User: The surface to cover is on the bacterial large ribosomal subunit protein uL24: the faces of a few strands plus neighbouring loops, with greasy side chains, exposed polar groups and several lysines close together. The binder is a nanobody, and I number both chains sequentially from the first residue shown.
Target, uL24: MNKMSIKKGDTVIVLSGKDKGKQGKVETVLPKEGKVVVEKVNVVSRHTKPRQQGDEGGIIKKEAPIYACKVMRVCPKCNKPTRPAHKLLADGKKVAVCKKCGAEI
Starting nanobody: QVQLVESGGGLVQPRGSLRLSCAASGFTSSYVPLSWYRQAPGKEREMVSTINLGTGNINYSDSVKGRFTISRDNAKNTVYLHMNSLKPEDTAVYYCNAYSLDGEPWGQGTQVTVSS

Predicted complex (target, then binder):
Amino acid sequence: MNKMSIKKGDTVIVLSGKDKGKQGKVETVLPKEGKVVVEKVNVVSRHTKPRQQGDEGGIIKKEAPIYACKVMRVCPKCNKPTRPAHKLLADGKKVAVCKKCGAEI
Amino acid sequence: QVQLVESGGGLVQPRGSLRLSCAASGFTSSYVPLSWYRQAPGKEREMVSTINLGTGNINYSDSVKGRFTISRDNAKNTVYLHMNSLKPEDTAVYYCNAYSLDGEPWGQGTQVTVSS
């Protein structure tokens, strides 16, 4: 089973591509594909089907998945993008810490 | 190229107030994390407050929480640090710092001195 370091609810910044520099909250993690869905990032247009008689359907905007390697987590304490380090606590548990400010994240 | 200019420092009595300004120029977008740091003589530079201009996330160090407020004026590309209930231990040079994917610029600093 592959581990994802990015979790639902994390804030990330896009490092490359058409959305480079955008930030958003992770809405969904797709670990098997190595992808994430990020609020207001990689927005595409979709056609909606009518749900019942008389409903015309329409076109909506929706965030599509992007590869997790294209984003970096933003530390909530210092607001800087960081690749977390890991720290072993006295009780043997590992926690993620921000390399820039040292805060547990 | 990004430039940051701090202003608003000065000499103030204990329990007094000051407002620092950080005017930013040269950014190509409005989503830039911007932070206030300070450095007292003989000490390491420490973060005071930060605002993520893209997400709105704000944080403060424990030493200033409840006394300092960070705010922004996007029309002027300016971030403010409102400092209230100032103490002698707040004496330091205050620096503005920004982050972008292309660099991490710093301002020249503005001196704040709290004396009694």
How does the starting design sit there?

Model: All three CDRs take part. In CDR3, Leu101 lies against the target's Ile13, Leu15 and Lys20, Tyr99 covers Pro81, and Glu104 forms a salt bridge with Lys80. CDR2 reaches the 76–79 loop through Thr50, Asn52, Asn57 and Asn59, while Pro33 of CDR1 touches Asn79. Everything here, poses and outcomes alike, is computed from modelled complexes; nothing has been measured.

User: The first round combines V32I in CDR1 with L101F and E104D in CDR3. What happens?

Model: V32I, L101F and E104D together outperform the start in silico, so this becomes the incumbent. Phe101 keeps Leu101's contacts and adds Gly21, and Asp104 bridges both Lys80 and Lys100 where Glu104 reached only Lys80. Residue 32 has no steady contact before or after. A larger greasy side chain over Ile13 and Leu15 probably helps, though the three changes aren't separated.

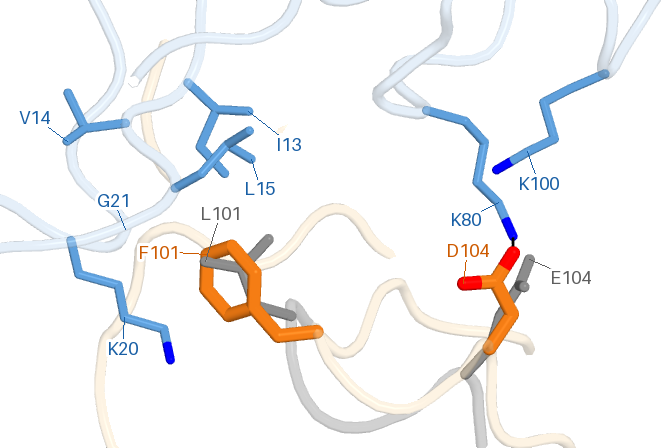
Close-up of L101F and E104D, with the old side chains gray, the new ones orange and target residues including Ile13, Leu15, Lys80 and Lys100 blue. In every panel, a dashed line is a polar contact in that particular model; the description keeps to bonds found in a majority of the models.

User: Next, Y31D in CDR1 with T50I and N59Y in CDR2?

Model: Y31D, T50I and N59Y are computed to be very unfavorable, and the incumbent stays. Tyr31 had rested on Gly21, with its backbone hydrogen-bonded to Gln23. Thr50 hydrogen-bonded to Asn79 and the backbone of Cys78, and Asn59 to the backbones of Pro76 and Lys77. The new model has no dependable placement, so there are no replacement contacts to read. A likely factor is that Ile50 cannot hydrogen-bond through its side chain, but the blame can't be divided here.

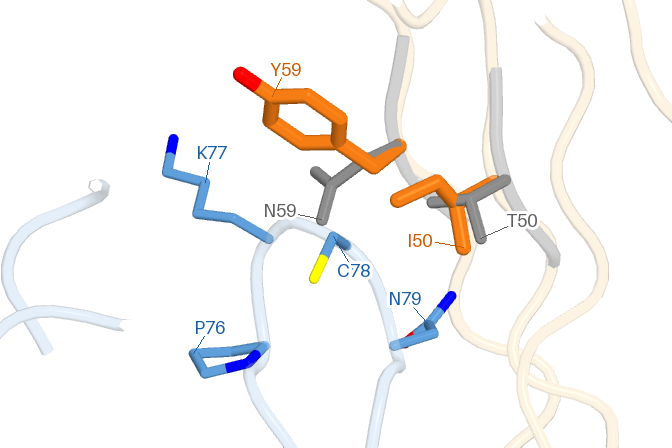
Close-up of T50I and N59Y, the variant laid onto the earlier design's pose, near Pro76, Lys77, Cys78 and Asn79.

User: What about T50H with its CDR2 neighbour, I51V?

Model: T50H and I51V leave the predicted affinity far lower, so the incumbent is unchanged. Thr50 gives up the same bonds to Asn79 and the Cys78 backbone, while Ile51 had only a marginal contact with Asn79. Again the model commits to no binding pose. His50 is much bulkier than threonine, which may crowd this spot, though I51V came along with it.

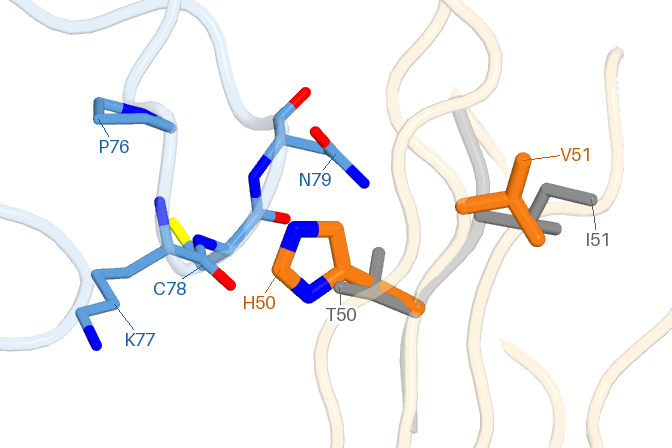
Close-up of T50H and I51V, the variant laid onto the earlier design's pose, near Pro76, Lys77, Cys78 and Asn79.

User: Then P33Q in CDR1 and N59M in CDR2?

Model: P33Q plus N59M falls far behind in the prediction; the incumbent holds. Pro33 had touched Asn79, and Asn59 had bonded to the backbones of Pro76 and Lys77. Met59 cannot form those hydrogen bonds with its side chain, a plausible cost, but no reliable pose emerges to test that, and Gln33 may share the blame.

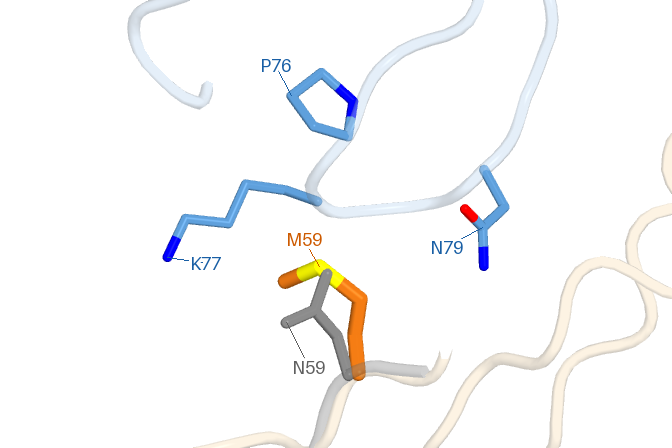
Close-up of N59M, the variant laid onto the earlier design's pose, near Pro76, Lys77 and Asn79.

User: Now two CDR3 changes, Y99R and F101Y?

Model: With Y99R and F101Y the modelled interaction gets far weaker, and the incumbent stays. The binder also moves to another part of the target. Arg99 now bonds to Thr48 and the Lys49 backbone and pairs with Asp55, but sits close to the like-charged Arg51. Tyr101 lies among Val44, Ser45, Arg46 and Lys62. At the original site, a positive Arg99 would probably suit the nearby lysines poorly.

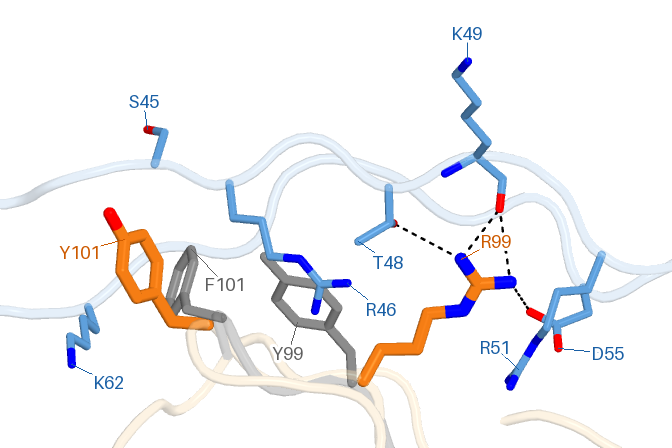
Close-up of Y99R and F101Y, the old binder laid onto the new pose, near Arg46, Thr48, Arg51 and Asp55.

User: And S30K alone, in CDR1?

Model: S30K makes next to no difference to the predicted affinity, so it isn't carried forward. Neither Ser30 nor Lys30 has a steady contact with the target, which fits a neutral result.

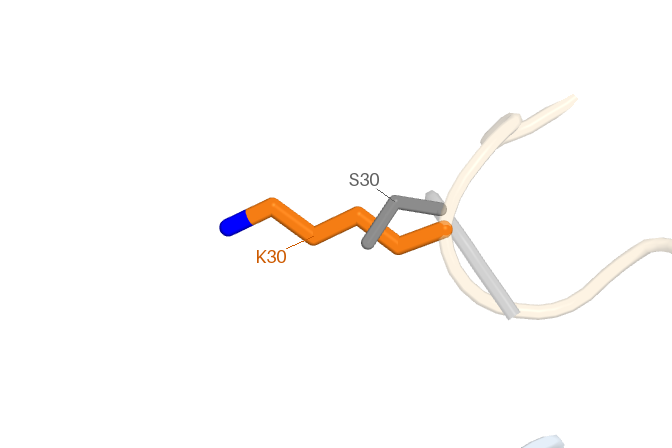
Close-up of S30K, with no target residue close enough to be drawn.

User: The next round takes P33N in CDR1 with I51P in CDR2.

Model: P33N and I51P are computed to be strongly unfavorable, and the incumbent remains. The old contacts were modest: Pro33 against Asn79, and Ile51 just grazing it. No trustworthy pose replaces them. One possible reason is that moving a proline changes how freely each loop can bend, but the pair can't be untangled.

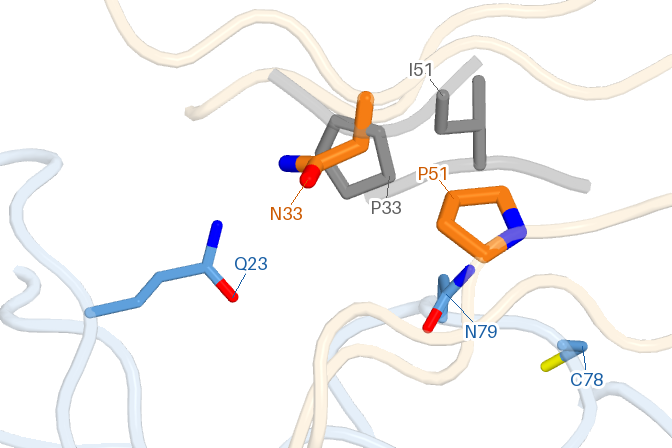
Close-up of P33N and I51P, the variant laid onto the earlier design's pose, near Gln23, Cys78 and Asn79.

User: How about P33W, N59D and Y99H, one change in each CDR?

Model: P33W, N59D and Y99H underperform badly in silico, so the incumbent stands. They replace Pro33 at Asn79, Asn59 at the Pro76 and Lys77 backbones, and Tyr99 at Pro81. The variant has no convincing pose. Trp33 is far larger than proline and may not fit beside Asn79, but any of the three could be responsible.

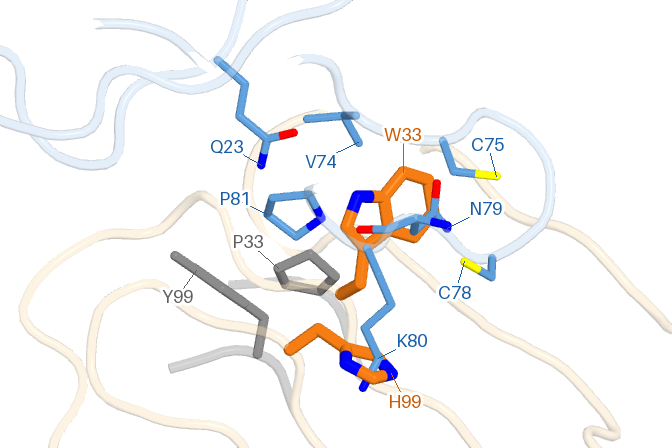
Close-up of P33W and Y99H, the variant laid onto the earlier design's pose, near Asn79, Lys80 and Pro81.

User: Next come I32V in CDR1 and G103E in CDR3.

Model: I32V with G103E comes out ahead in the prediction and becomes the new incumbent. Val32 now touches Pro81, which Ile32 did not. Glu103 has no steady contact. Elsewhere, Pro33 and Tyr99 gain Lys80, Thr50 gains Asn79, and Phe101 leaves Lys20 and Gly21 to sit with Ile13, Leu15, Met72 and Pro81. Asn59 loses its bond to the Pro76 backbone. A negative charge may suit this lysine-bearing surface, but this round can't separate Glu103 from Val32.

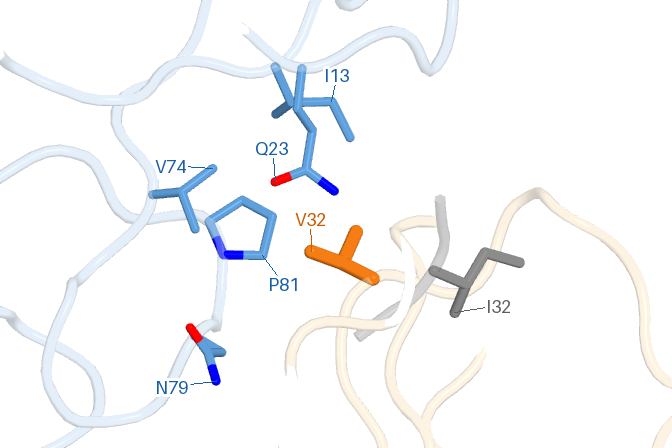
Close-up of I32V, near Ile13, Val74, Asn79 and Pro81.

User: On that new incumbent, N57T in CDR2 and F101W in CDR3?

Model: N57T and F101W send the predicted affinity sharply down, and the incumbent is kept. Asn57 had bonded through its side chain to Asn79 and the Pro76 backbone, and through its own backbone to Asn79. Phe101 had filled the greasy patch. No firm pose appears for the variant. Trp101 may simply be too large there, though Thr57 is an equal suspect.

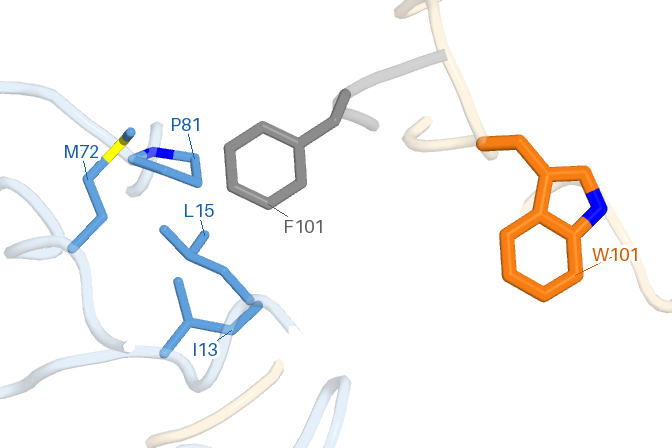
Close-up of F101W, the variant laid onto the earlier design's pose, near Ile13, Leu15, Met72 and Pro81.

User: What do N59K and F101L do?

Model: N59K plus F101L comes out far behind, leaving the incumbent in place. Asn59 had bonded to the Lys77 backbone and lain against that residue; a positive Lys59 there would probably be repelled by it. Leu101 offers less greasy surface than phenylalanine. The model gives no clear pose, and the two effects remain mixed.

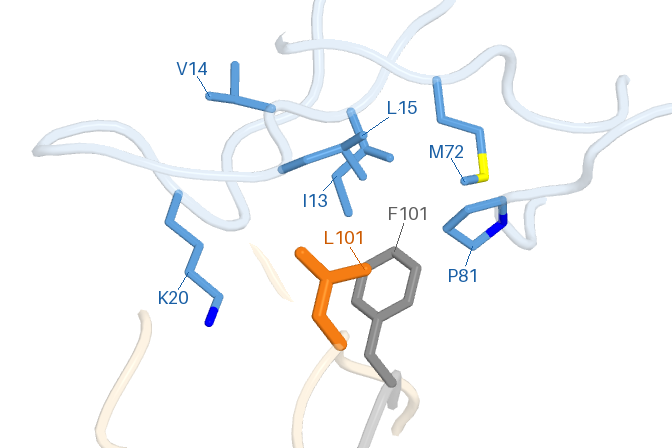
Close-up of F101L, near Ile13, Leu15, Met72 and Pro81.

User: And F101Y by itself?

Model: F101Y is computed to be unfavorable, by a plain margin rather than a huge one, so the incumbent stays. Tyr101 keeps Ile13 and Leu15, regains Lys20 and bonds to the Gly21 backbone, but loses Met72 and Pro81. The added hydroxyl is probably less at home in a greasy patch, and the new hydrogen bond doesn't make up for it.

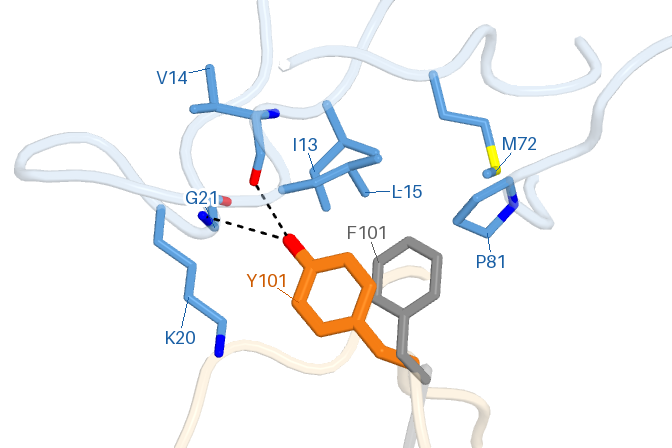
Close-up of F101Y, near Ile13, Leu15, Gly21, Met72 and Pro81.

User: S30K again, this time alongside Val32 and Glu103?

Model: S30K now strengthens the modelled interaction and gives a new incumbent. Yet residue 30 still has no steady target contact, before or after. The contacts don't explain the gain; the same change was neutral earlier, so its value seems to depend on the surrounding sequence.

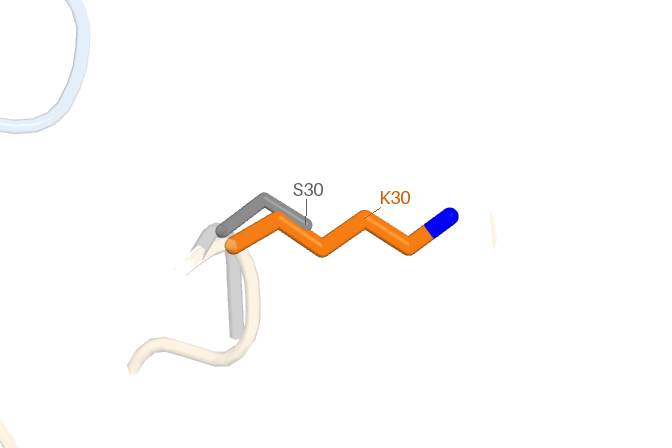
Close-up of S30K, with no target residue close enough to be drawn.

User: Now T50I on its own?

Model: T50I alone is predicted to be far worse, and the incumbent holds. With no other change present, the loss belongs to this position. Thr50 bonds to Asn79 and the Cys78 backbone and touches both residues. Ile50 is greasy and has no hydroxyl, the likely reason, and the model finds no dependable pose for it.

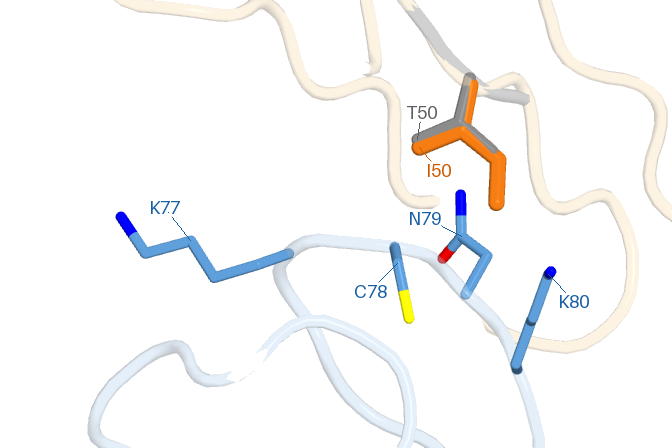
Close-up of T50I, the variant laid onto the earlier design's pose, near Lys77, Cys78, Asn79 and Lys80.

User: S35D, at the end of CDR1, with N52Y in CDR2?

Model: S35D and N52Y underperform heavily in silico; the incumbent is unchanged. Ser35 only brushed Cys78, while Asn52 bonded to Gln23 and lay against Asn79. Tyr52 is much larger than asparagine and may crowd that spot, but the pose is unreliable and Asp35 could matter just as much.

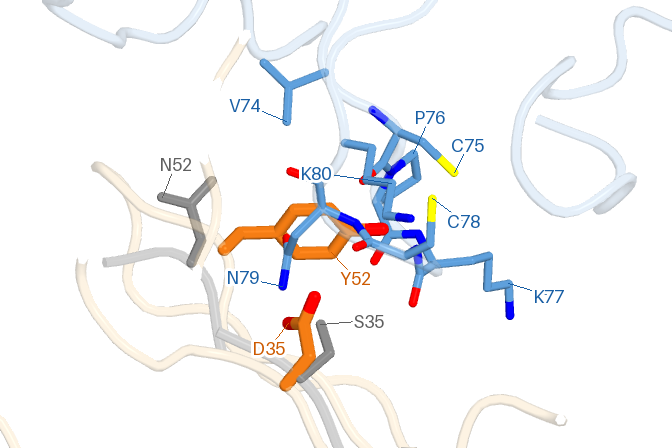
Close-up of S35D and N52Y, the variant laid onto the earlier design's pose, near Val74, Cys78 and Asn79.

User: What if E103G puts glycine back in CDR3?

Model: E103G costs a great deal of predicted affinity, so Glu103 stays in the incumbent. Neither residue touches the target steadily, but the neighbours shift: Val32 loses Pro81, Tyr99 loses Lys80 and Phe101 loses Met72. Asn97 gains a bond to Lys80, Asn59 one to the Pro76 backbone, and Phe101 a contact with Lys20. Losing a negative charge near the lysines may contribute, though no direct contact shows it.

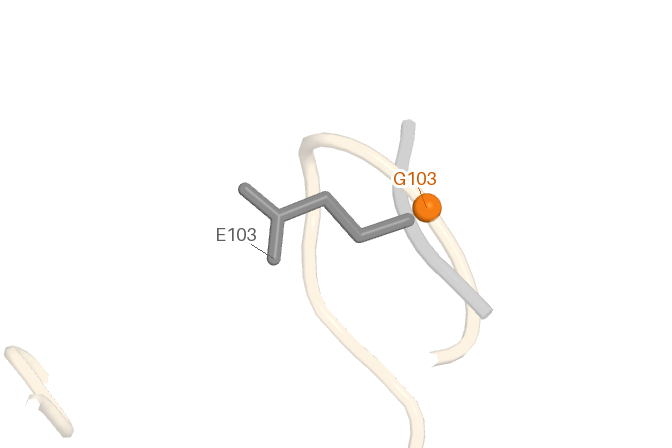
Close-up of E103G, the old binder laid onto the new pose, with no target residue close enough to be drawn.

User: And N97H, also in CDR3?

Model: N97H is computed to be far less favorable, and the incumbent remains. Asn97 and His97 both make only a faint contact with Lys80, so the contacts don't account for the size of the drop.

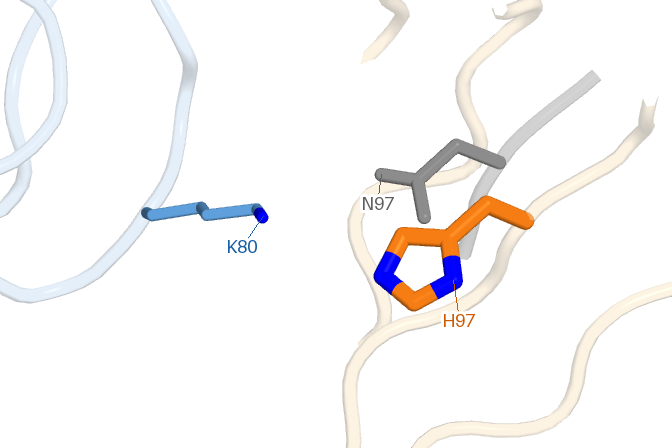
Close-up of N97H, near Lys80.

User: Then P33V in CDR1 with Y99F in CDR3?

Model: P33V and Y99F fall far behind in the prediction, so neither is kept. Val33 still touches Asn79, and Phe99 still covers Lys80 and Pro81, but Tyr99's hydrogen bond to Lys100 is gone. Val32 swaps Pro81 for Ile13, Met47 swaps Cys78 for Lys77, and Phe101 loses Met72, while Asn59 gains a bond to the Pro76 backbone. The missing hydroxyl is a reasonable suspect, but Val33 changed too.

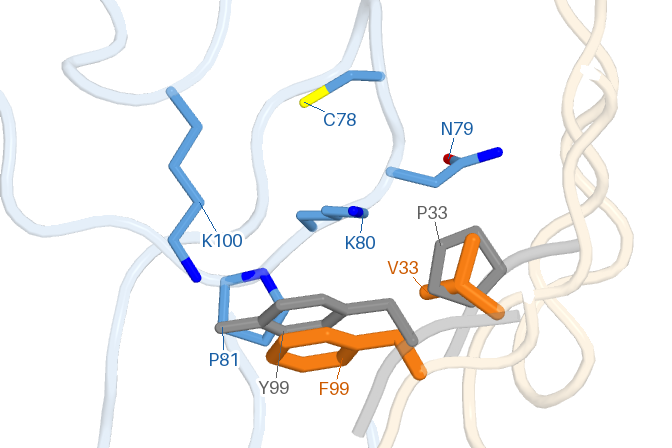
Close-up of P33V and Y99F, near Asn79, Lys80, Pro81 and Lys100.

User: Next, V32Y in CDR1 with T50I and N59W in CDR2?

Model: V32Y, T50I and N59W are predicted to bind far more weakly, and the incumbent stands. Val32 had touched Pro81, Thr50 had held Cys78 and Asn79, and Asn59 had bonded to the Lys77 backbone. No credible pose forms. T50I was already very damaging alone, so it probably accounts for much of this; the other two can't be judged.

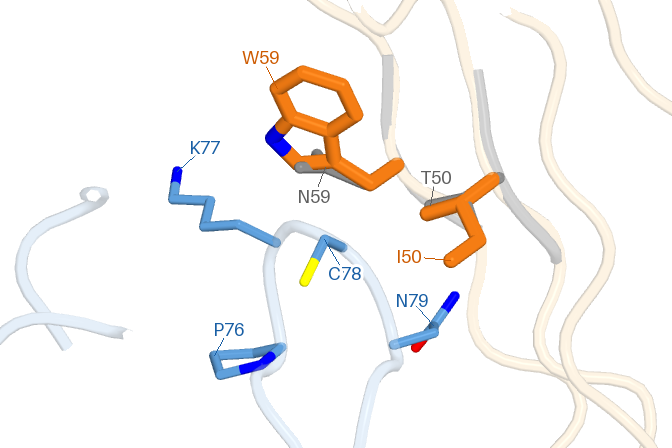
Close-up of T50I and N59W, the variant laid onto the earlier design's pose, near Pro76, Lys77, Cys78 and Asn79.

User: Which design is best overall, then?

Model: The incumbent from the second S30K round. It differs from the start by S30K, L101F, G103E and E104D, with residue 32 back to valine, and is predicted to bind far better than the start.
Best design: QVQLVESGGGLVQPRGSLRLSCAASGFTSKYVPLSWYRQAPGKEREMVSTINLGTGNINYSDSVKGRFTISRDNAKNTVYLHMNSLKPEDTAVYYCNAYSFDEDPWGQGTQVTVSS

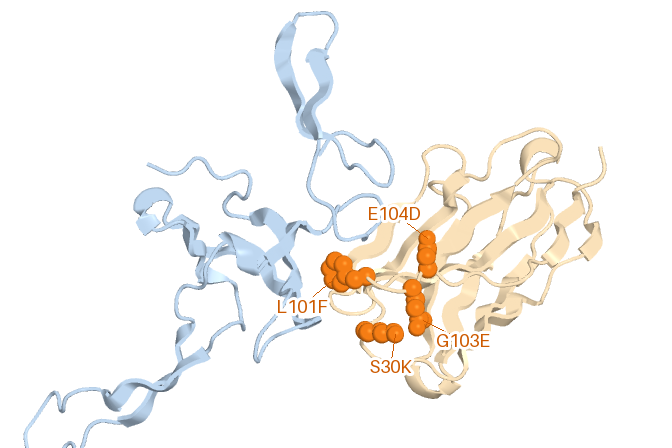
The whole final complex, with the target pale blue, the binder pale orange and the side chains that differ from the start shown as orange spheres.

User: So what does this part of uL24 want from a binder?

Model: The predictions favor a greasy aromatic in CDR3 over Ile13, Leu15, Met72 and Pro81. Phe101 does this best; tyrosine alone is worse there, and tryptophan and leucine appear only in failed pairs.

At the 76–79 loop, they favor small polar side chains. Thr50 is the clearest case, since isoleucine alone ruins the prediction and histidine fails in company. Asn59 bonds to the loop's backbone, and tyrosine, methionine, aspartate, lysine and tryptophan all fail there, though never tested alone. Asn52 and Asn57 also look worth keeping, on the thinner evidence of one combined round each.

Near Lys80 and Lys100, negative charge seems welcome. Glu103 matters greatly in the final background despite touching nothing, and Asp104 arrived in a winning trio, bridging both lysines in that model. Tyr99 covers Pro81 and bonds to Lys100; arginine, histidine and phenylalanine all fail there, but always with other changes. Asn97 is best left alone, for reasons the contacts don't reveal, and Pro33 has no successful replacement, though none was tried singly. Lys30 helps only in the later background.

What to avoid, then, is greasy or bulky residues at position 50, added polarity at 101, and swapping several contact residues at once, which usually leaves the model without a dependable pose and the reader without a clear culprit.